The starting design was a helical minibinder of 81 residues, directed against an ArsR family transcriptional regulator. All structures and effects on binding described here were computational predictions rather than experimental measurements.

Target sequence: MAIKDRLNAIETIEAISNAPEVKKYVEAHLKTKDAKKIMRECETPRTRSHLQAHFNFNSGPALDYHLKPLREADLLRQKIEEDGTILFEWSNLFRRLPKSIIKTILLDGK

Starting binder sequence: MSLKEILKSIMLQMIAITGNADGLGDVEFFDKVDDEIAALSAFAIIQDGVMNAENSGDKDKAEKLKKLRDEAREIYKELQQ

The predicted pose of the binder on its target:
């Protein structure tokens, strides 16, 4: 078997083996409507100020309470710029999911 | 003095500088979250105050708020490990 064929076979096995497990992991950490709404909003990098204004939670710490589990699960990436600006965007883990799976996971269904 | 008490004191100083009592609800919420969330929130809320003061041209207010922001940021950094 040529090297190219072995690499393609390996990639196919990894895709089959990993996709259902990654999808299940992500679904387990995106159970609430608020979590799904936050993920949808962060497809484009967003400042924390944008998220605070967009979601209108009762207080600033309430927003951060919702963001922390998403960051800890590696679904969102937080960046603090040199000027103090705080940005959130999709993690590499979440962004690598096929677009159809992302759409399905983020669909509210209600 | 706990980290929560320190962060609440920082927030109350920010409220005194800005004259904006809306932050009192944020202070009350600190008891409902862990120290890392409280520190991030304090940093972020004061950062918003810095930007508002800069945008309005109030350099003295902005500099006072930057000192408080930096105190909250250092607490947050320590909690990030």
């Amino acid at each position: 078997m040529a090297i190219k064929d072995r690499l393609n076979a390996i990639e196919t096995i990894e895709a089959i083996s990993n996709a259902p497990e990654v999808k299940k992991y992500v679904e387990a950490h995106l159970k609430t409507k608020d979590a799904k709404k936050i993920m949808r909003e962060c497809e484009t990098p967003r400042t924390r100020s944008h998220l605070q204004a967009h979601f209108n939670f009762n207080s600033g710490p309430a927003l951060d309470y919702h963001l922390k589990p998403l960051r800890e699960a590696d679904l969102l990436r937080q960046k603090i710029e040199e000027d103090g600006t705080i940005l959130f965007e999709w993690s590499n883990l979440f962004r690598r999911l096929p677009k159809s799976i992302i759409k399905t996971i983020l669909l509210d269904g209600k | 003095m706990s980290l929560k008490e320190i962060l609440k004191s920082i927030m109350l100083q920010m409220i005194a500088i800005t004259g904006n009592a809306d932050g009192l609800g944020d202070v009350e919420f600190f008891d409902k979250v862990d120290d890392e969330i409280a520190a991030l929130s304090a940093f972020a809320i004061i950062q918003d105050g810095v930007m508002n003061a800069e945008n309005s041209g109030d350099k003295d207010k902005a500099e006072k708020l930057k000192k408080l922001r930096d105190e909250a940021r250092e607490i947050y950094k320590e909690l990030q490990q």

The binder lay across a helical surface of the target and the neighboring strands. From its second helix, D26 hydrogen-bonded to the backbone of target G60, while F29 and F30 rested against target P61. In the following loop, V33 contacted target Y65 and D34 formed a salt bridge with target K68. The third helix supplied most of the interface: E36 paired with target K68 and R71; I37, L40 and S41 gathered around target D64; and F43 and Q47 reached the strands and their connecting turn. From the fourth helix, Y76 hydrogen-bonded to target Q78.

Each variant was built on, and compared with, the best design up to that point, termed the parent sequence.

## Variant 1: F29D and F30M

As far as predicted binding was concerned, the binder replacements F29D and F30M were highly beneficial. In the second helix, F29 had packed against target P61 and A62, whereas D29 lay against S59 and P61 and hydrogen-bonded to S59. M30 only grazed P61, which binder V33 now also contacted. A carboxylate plausibly suited the serine hydroxyl better than an aromatic ring, although the two replacements were not separated. Both entered the parent sequence.

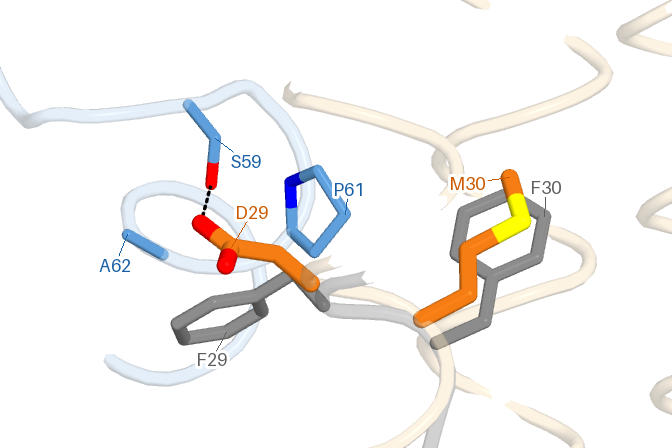
F29D and F30M near target S59, P61 and A62, with old side chains in gray, new ones in orange and target residues in blue. The close-ups each come from a single predicted structure, whose polar contacts are dashed; the text goes by what most predictions agree on, which may be fewer bonds.

## Variant 2: G25V and L40V

All told, the G25V and L40V variant was predicted to bind much more weakly. V25, in the second helix, pressed against target S59, which glycine had scarcely reached, and V40 kept the leucine's contact with target D64. Elsewhere, binder E36 lost its salt bridge to target R71, F43 its contact with G84, and Q47 its hydrogen bond to the D83 backbone. The third helix may have shifted, but either replacement could have been responsible. Neither was kept.

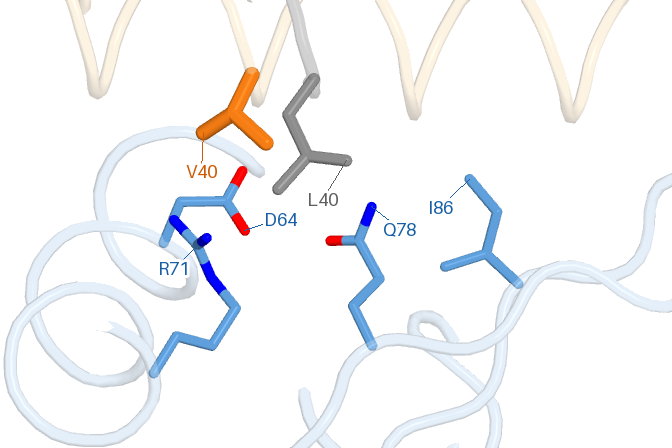
L40V with target D64, R71, Q78 and I86.

## Variant 3: F43V

According to the model, F43V likely diminished binding severely. The binder's phenylalanine had covered target I80, G84 and I86, a nonpolar patch on the strands. With valine, the binder could not be placed reliably, presumably because so short a side chain could not span that patch. F43 was retained.

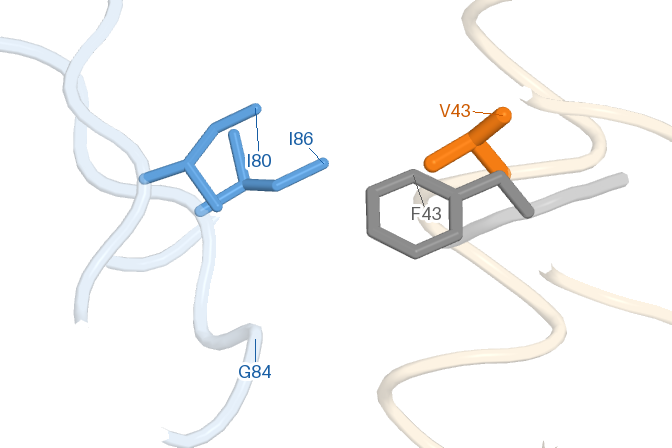
F43V with target I80, G84 and I86.

## Variant 4: F43N and I45V

The computed effect of F43N with I45V was a large reduction in binding, and no dependable arrangement of the complex emerged. Asparagine put a small polar amide in place of the ring that had met two target isoleucines. Binder I45, also in the third helix, had only brushed target R48 and G60. Loss of the ring seemed the likelier cause, but I45V was not tested alone. Both were discarded.

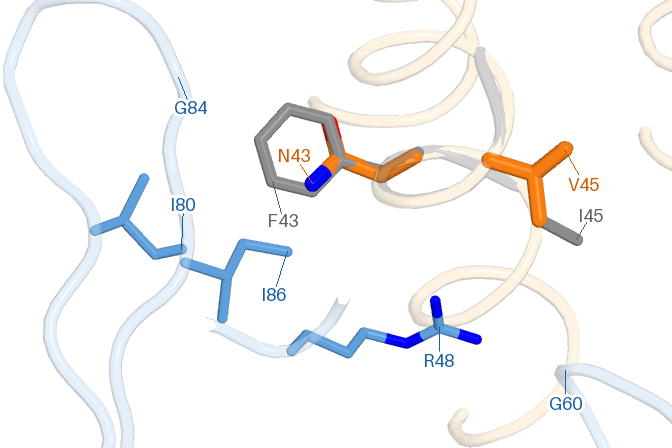
F43N and I45V laid onto the parent's pose, with target R48, G60, I80, G84 and I86.

## Variant 5: G25Q and F43L

Modeling suggested that, upon G25Q and F43L, the binder lost much of its affinity. Its position on the target again became uncertain. Leucine preserved the hydrophobic character of F43 but lacked its broad, flat face, while glutamine added bulk beside target S59. Either could have mattered, so a need for an aromatic ring remained an inference. The parent sequence was unchanged.

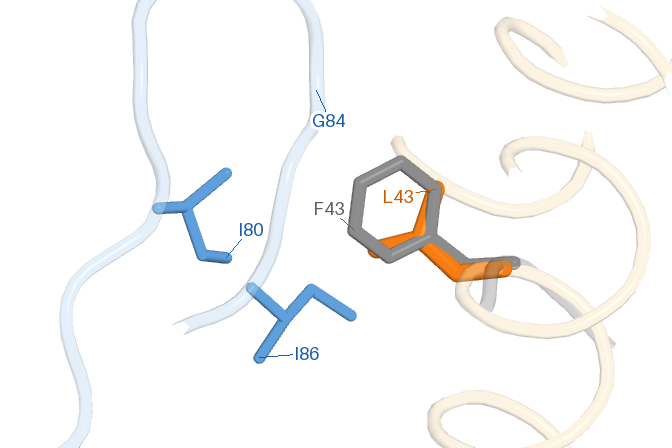
F43L laid onto the parent's pose, with target I80, G84 and I86.

## Variant 6: D34E

For predicted binding, D34E was strongly detrimental. The aspartate, in the binder's loop, had formed a salt bridge with target K68. Glutamate kept the charge and added just one methylene group, yet the model settled on no convincing complex. The contacts did not explain so large an effect, though the shorter side chain may have suited the loop's geometry. D34 was kept.

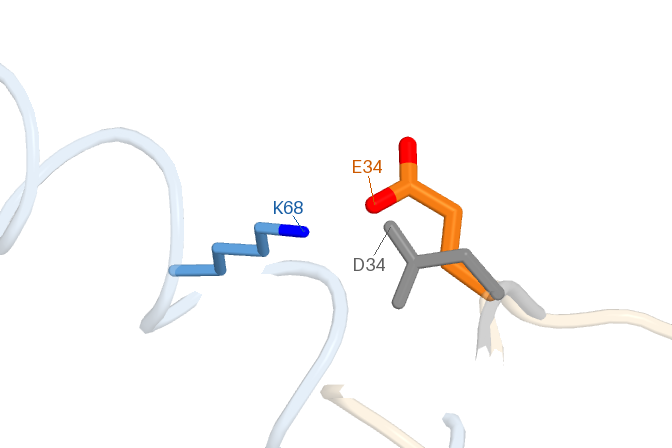
D34E laid onto the parent's pose, with target K68.

## Variant 7: D29S and R73Q

Overall, the D29S and R73Q variant was expected to bind far more weakly. S29 still hydrogen-bonded to target S59 and contacted P61, but no longer packed against S59. In the fourth helix, R73 had lightly touched target I80 and E81, and Q73 grazed only I80. These small differences hardly accounted for the outcome; removing either charge, including the positive one near target E81, may have contributed. Neither replacement was adopted.

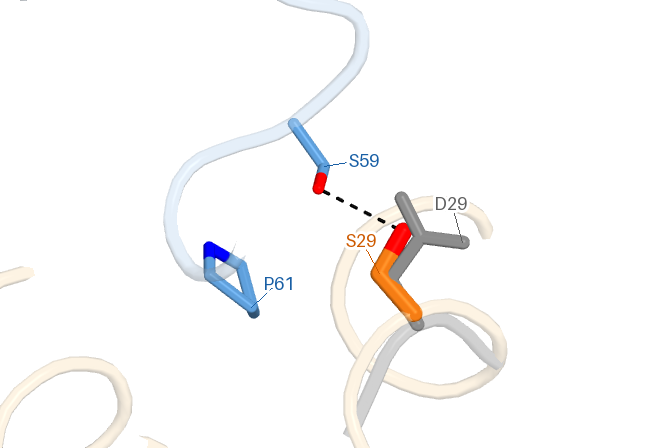
D29S with target S59 and P61.

## Variant 8: Q47N

Judging from the model, Q47N likely enhanced binding. The glutamine, in the binder's third helix, had packed against target G84 and hydrogen-bonded to the backbone of D83. Asparagine kept both interactions and added a hydrogen bond to the G84 backbone. Its shorter side chain apparently positioned the amide better against this turn. Q47N joined the parent sequence.

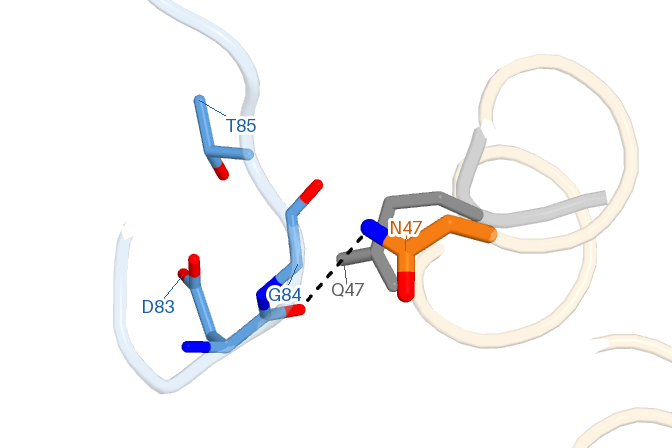
Q47N with target D83, G84 and T85.

## Variant 9: G25I

In the prediction, G25I sharply reduced binding. The binder's glycine had been in marginal contact with target S59, and isoleucine merely skimmed N58 and S59, which did not explain the loss. All three variants with a side chain here fared badly, and this one isolated the position, suggesting that the binder's own backbone or packing depended on glycine. G25 remained.

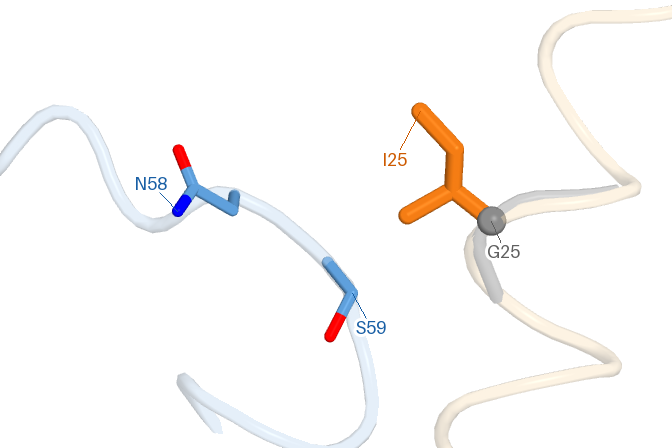
G25I with target N58 and S59.

## Variant 10: I37V

Modeling indicated that, with I37V, the binder retained about the same affinity. I37, early in the third helix, had packed against target D64, Y65 and K68. Valine lost the Y65 contact but kept the other two, so a smaller branched side chain appeared sufficient. Offering no advantage, it was not carried forward.

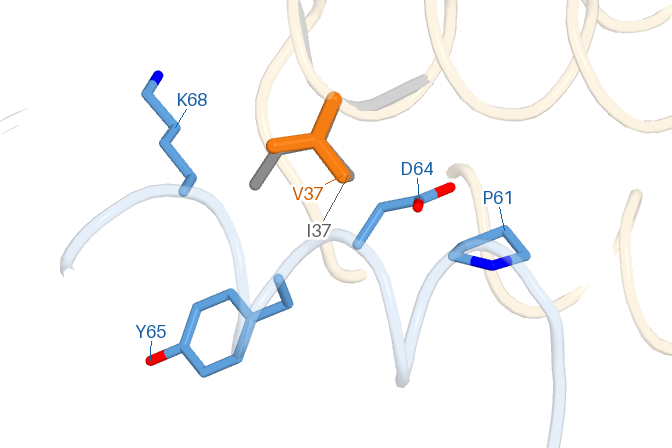
I37V with target P61, D64, Y65 and K68.

## Variant 11: D22G and I37V

With respect to computed binding, D22G together with I37V was essentially neutral. Position 22, in the binder's second helix, made no consistent target contact as either residue. V37 this time reached target Y65 as well as D64 and K68, suggesting that the Y65 contact was borderline for valine. The parent sequence stood.

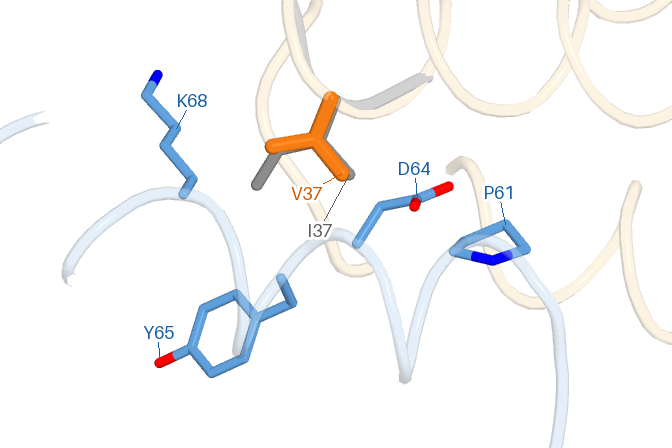
I37V, from the variant also carrying D22G, with target P61, D64, Y65 and K68.

## Variant 12: A44G

On balance, the A44G variant was predicted to bind more strongly. The alanine, in the third helix, had rested against target R48, whereas glycine only brushed R48 and I86. Binder D48 lost its hydrogen bond to target S49, but binder M51 now packed against target D83, and R69 hydrogen-bonded to the D83 backbone. Removing the methyl group may have let the binder settle toward the turn, outweighing glycine's usual cost in a helix. A44G was incorporated into the parent sequence.

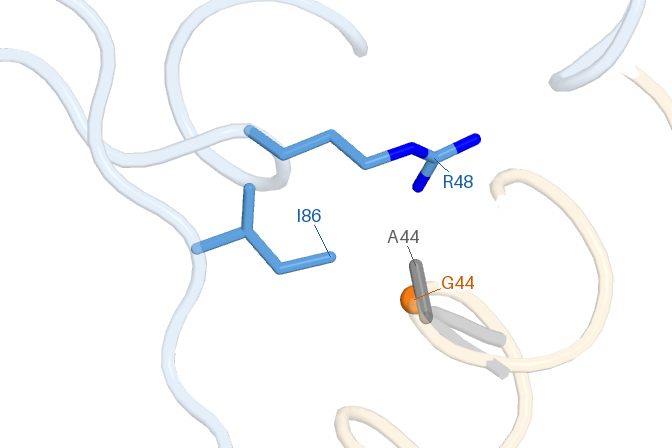
A44G with target R48 and I86.

## Variant 13: S41I

By the model's account, S41I likely weakened binding greatly. The serine, in the third helix, had packed against target P61 and made two hydrogen bonds with D64, one involving backbone. Isoleucine had no hydroxyl and brought nonpolar bulk beside a carboxylate, which probably explained why no trustworthy complex was obtained. S41 was retained.

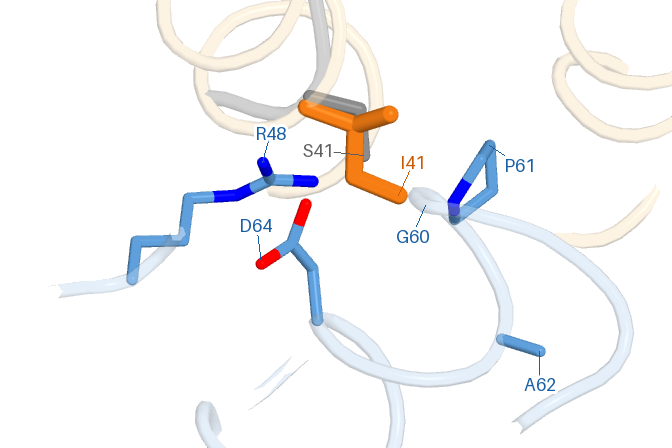
S41I laid onto the parent's pose, with target R48, G60, P61, A62 and D64.

## Variant 14: S41F

The modeled consequence of S41F was a steep fall in binding, with the binder's placement left unresolved. Phenylalanine likewise removed the hydroxyl that partnered target D64, and demanded still more room beside P61. Together, the two replacements suggested a tight site suited to a small polar residue. The parent sequence kept its serine.

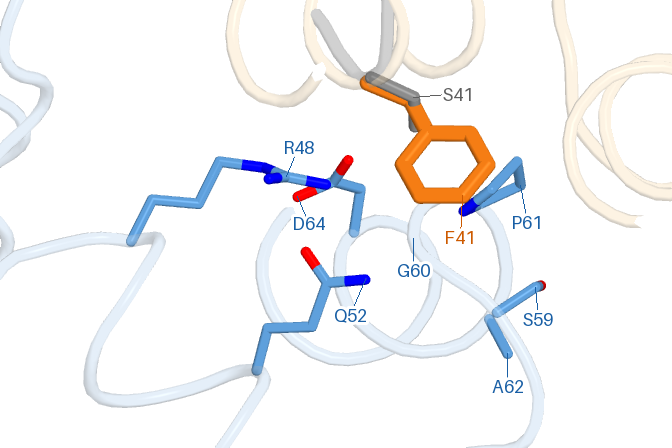
S41F laid onto the parent's pose, with target R48, Q52, S59, G60, P61, A62 and D64.

## Variant 15: D29L

Modeling suggested that, upon D29L, the binder lost affinity. Leucine gave up the aspartate's hydrogen bond and packing with target S59, and lay against P61 and A62 as the original phenylalanine had. Nonpolar contact there evidently did not compensate, supporting a contribution from F29D in the first variant. D29 stayed.

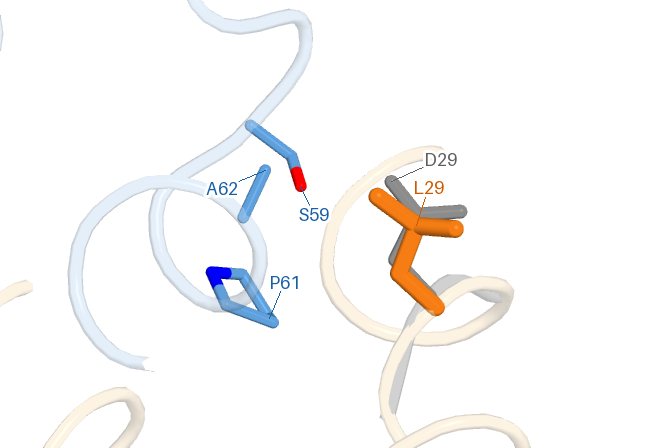
D29L with target S59, P61 and A62.

## Variant 16: D29E

As for predicted binding, D29E was roughly neutral. Glutamate packed against target S59 and P61 but lacked the hydrogen bond to S59, and binder E36 no longer packed against target K68. That hydrogen bond thus seemed dispensable. Across the residues tried at position 29, an acidic side chain lying against S59 matched the outcomes better. The replacement was not adopted.

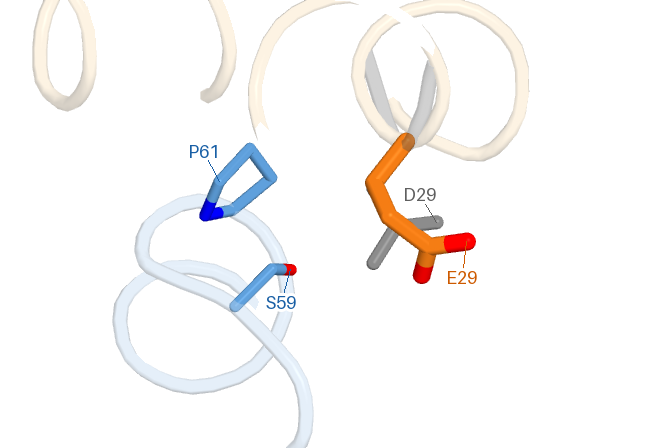
D29E with target S59 and P61.

## Variant 17: Y76E

All told, the Y76E variant was expected to bind much more weakly, and it yielded no credible complex. The tyrosine, in the fourth helix, had hydrogen-bonded to target Q78. Glutamate can also accept hydrogen bonds, but it may have lacked the necessary reach, or the ring may have supported the binder's own packing. Y76 was kept.

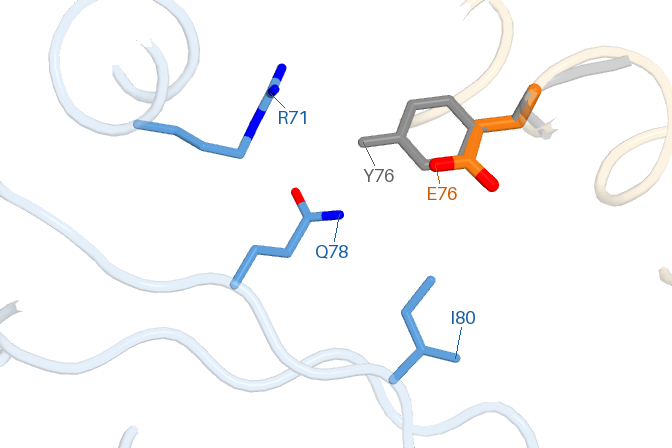
Y76E laid onto the parent's pose, with target R71, Q78 and I80.

## The resulting design and the target's preferences

The best design was variant 12, carrying F29D, F30M, A44G and Q47N. Its interface was modeled with confidence, and it was predicted to bind far better than the starting design.

Final binder sequence: MSLKEILKSIMLQMIAITGNADGLGDVEDMDKVDDEIAALSAFGIINDGVMNAENSGDKDKAEKLKKLRDEAREIYKELQQ

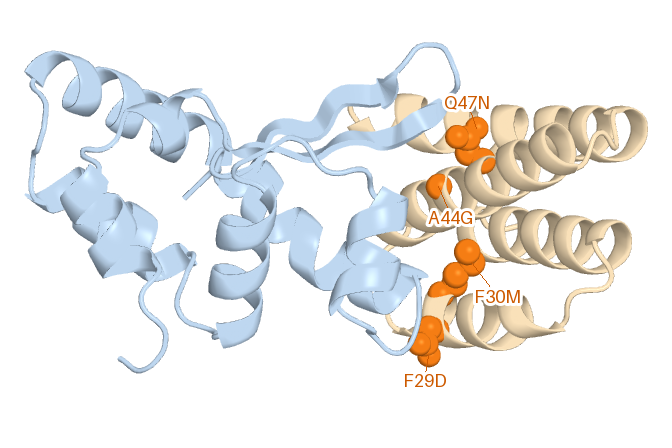
The whole final complex, with the target in pale blue, the binder in pale orange and side chains differing from the start as orange spheres.

On the target's helical surface, the predictions favored an acidic residue at binder position 29 against S59 and P61, and serine at 41 to engage D64. Aspartate at 34 was preferred for target K68, while position 37 accepted isoleucine or valine. Binder D26, V33, E36 and L40 completed this surface, although none was varied alone.

On the strands, the predictions favored phenylalanine at binder position 43 over target I80, G84 and I86, and tyrosine at 76 facing Q78. Asparagine at 47 suited the turn's backbone, and glycine at 44 accompanied new contacts from binder M51 and R69 to target D83. The changes they counseled against were added bulk at 25 or 41, smaller side chains at 43, leucine at 29, and glutamate at 34 or 76.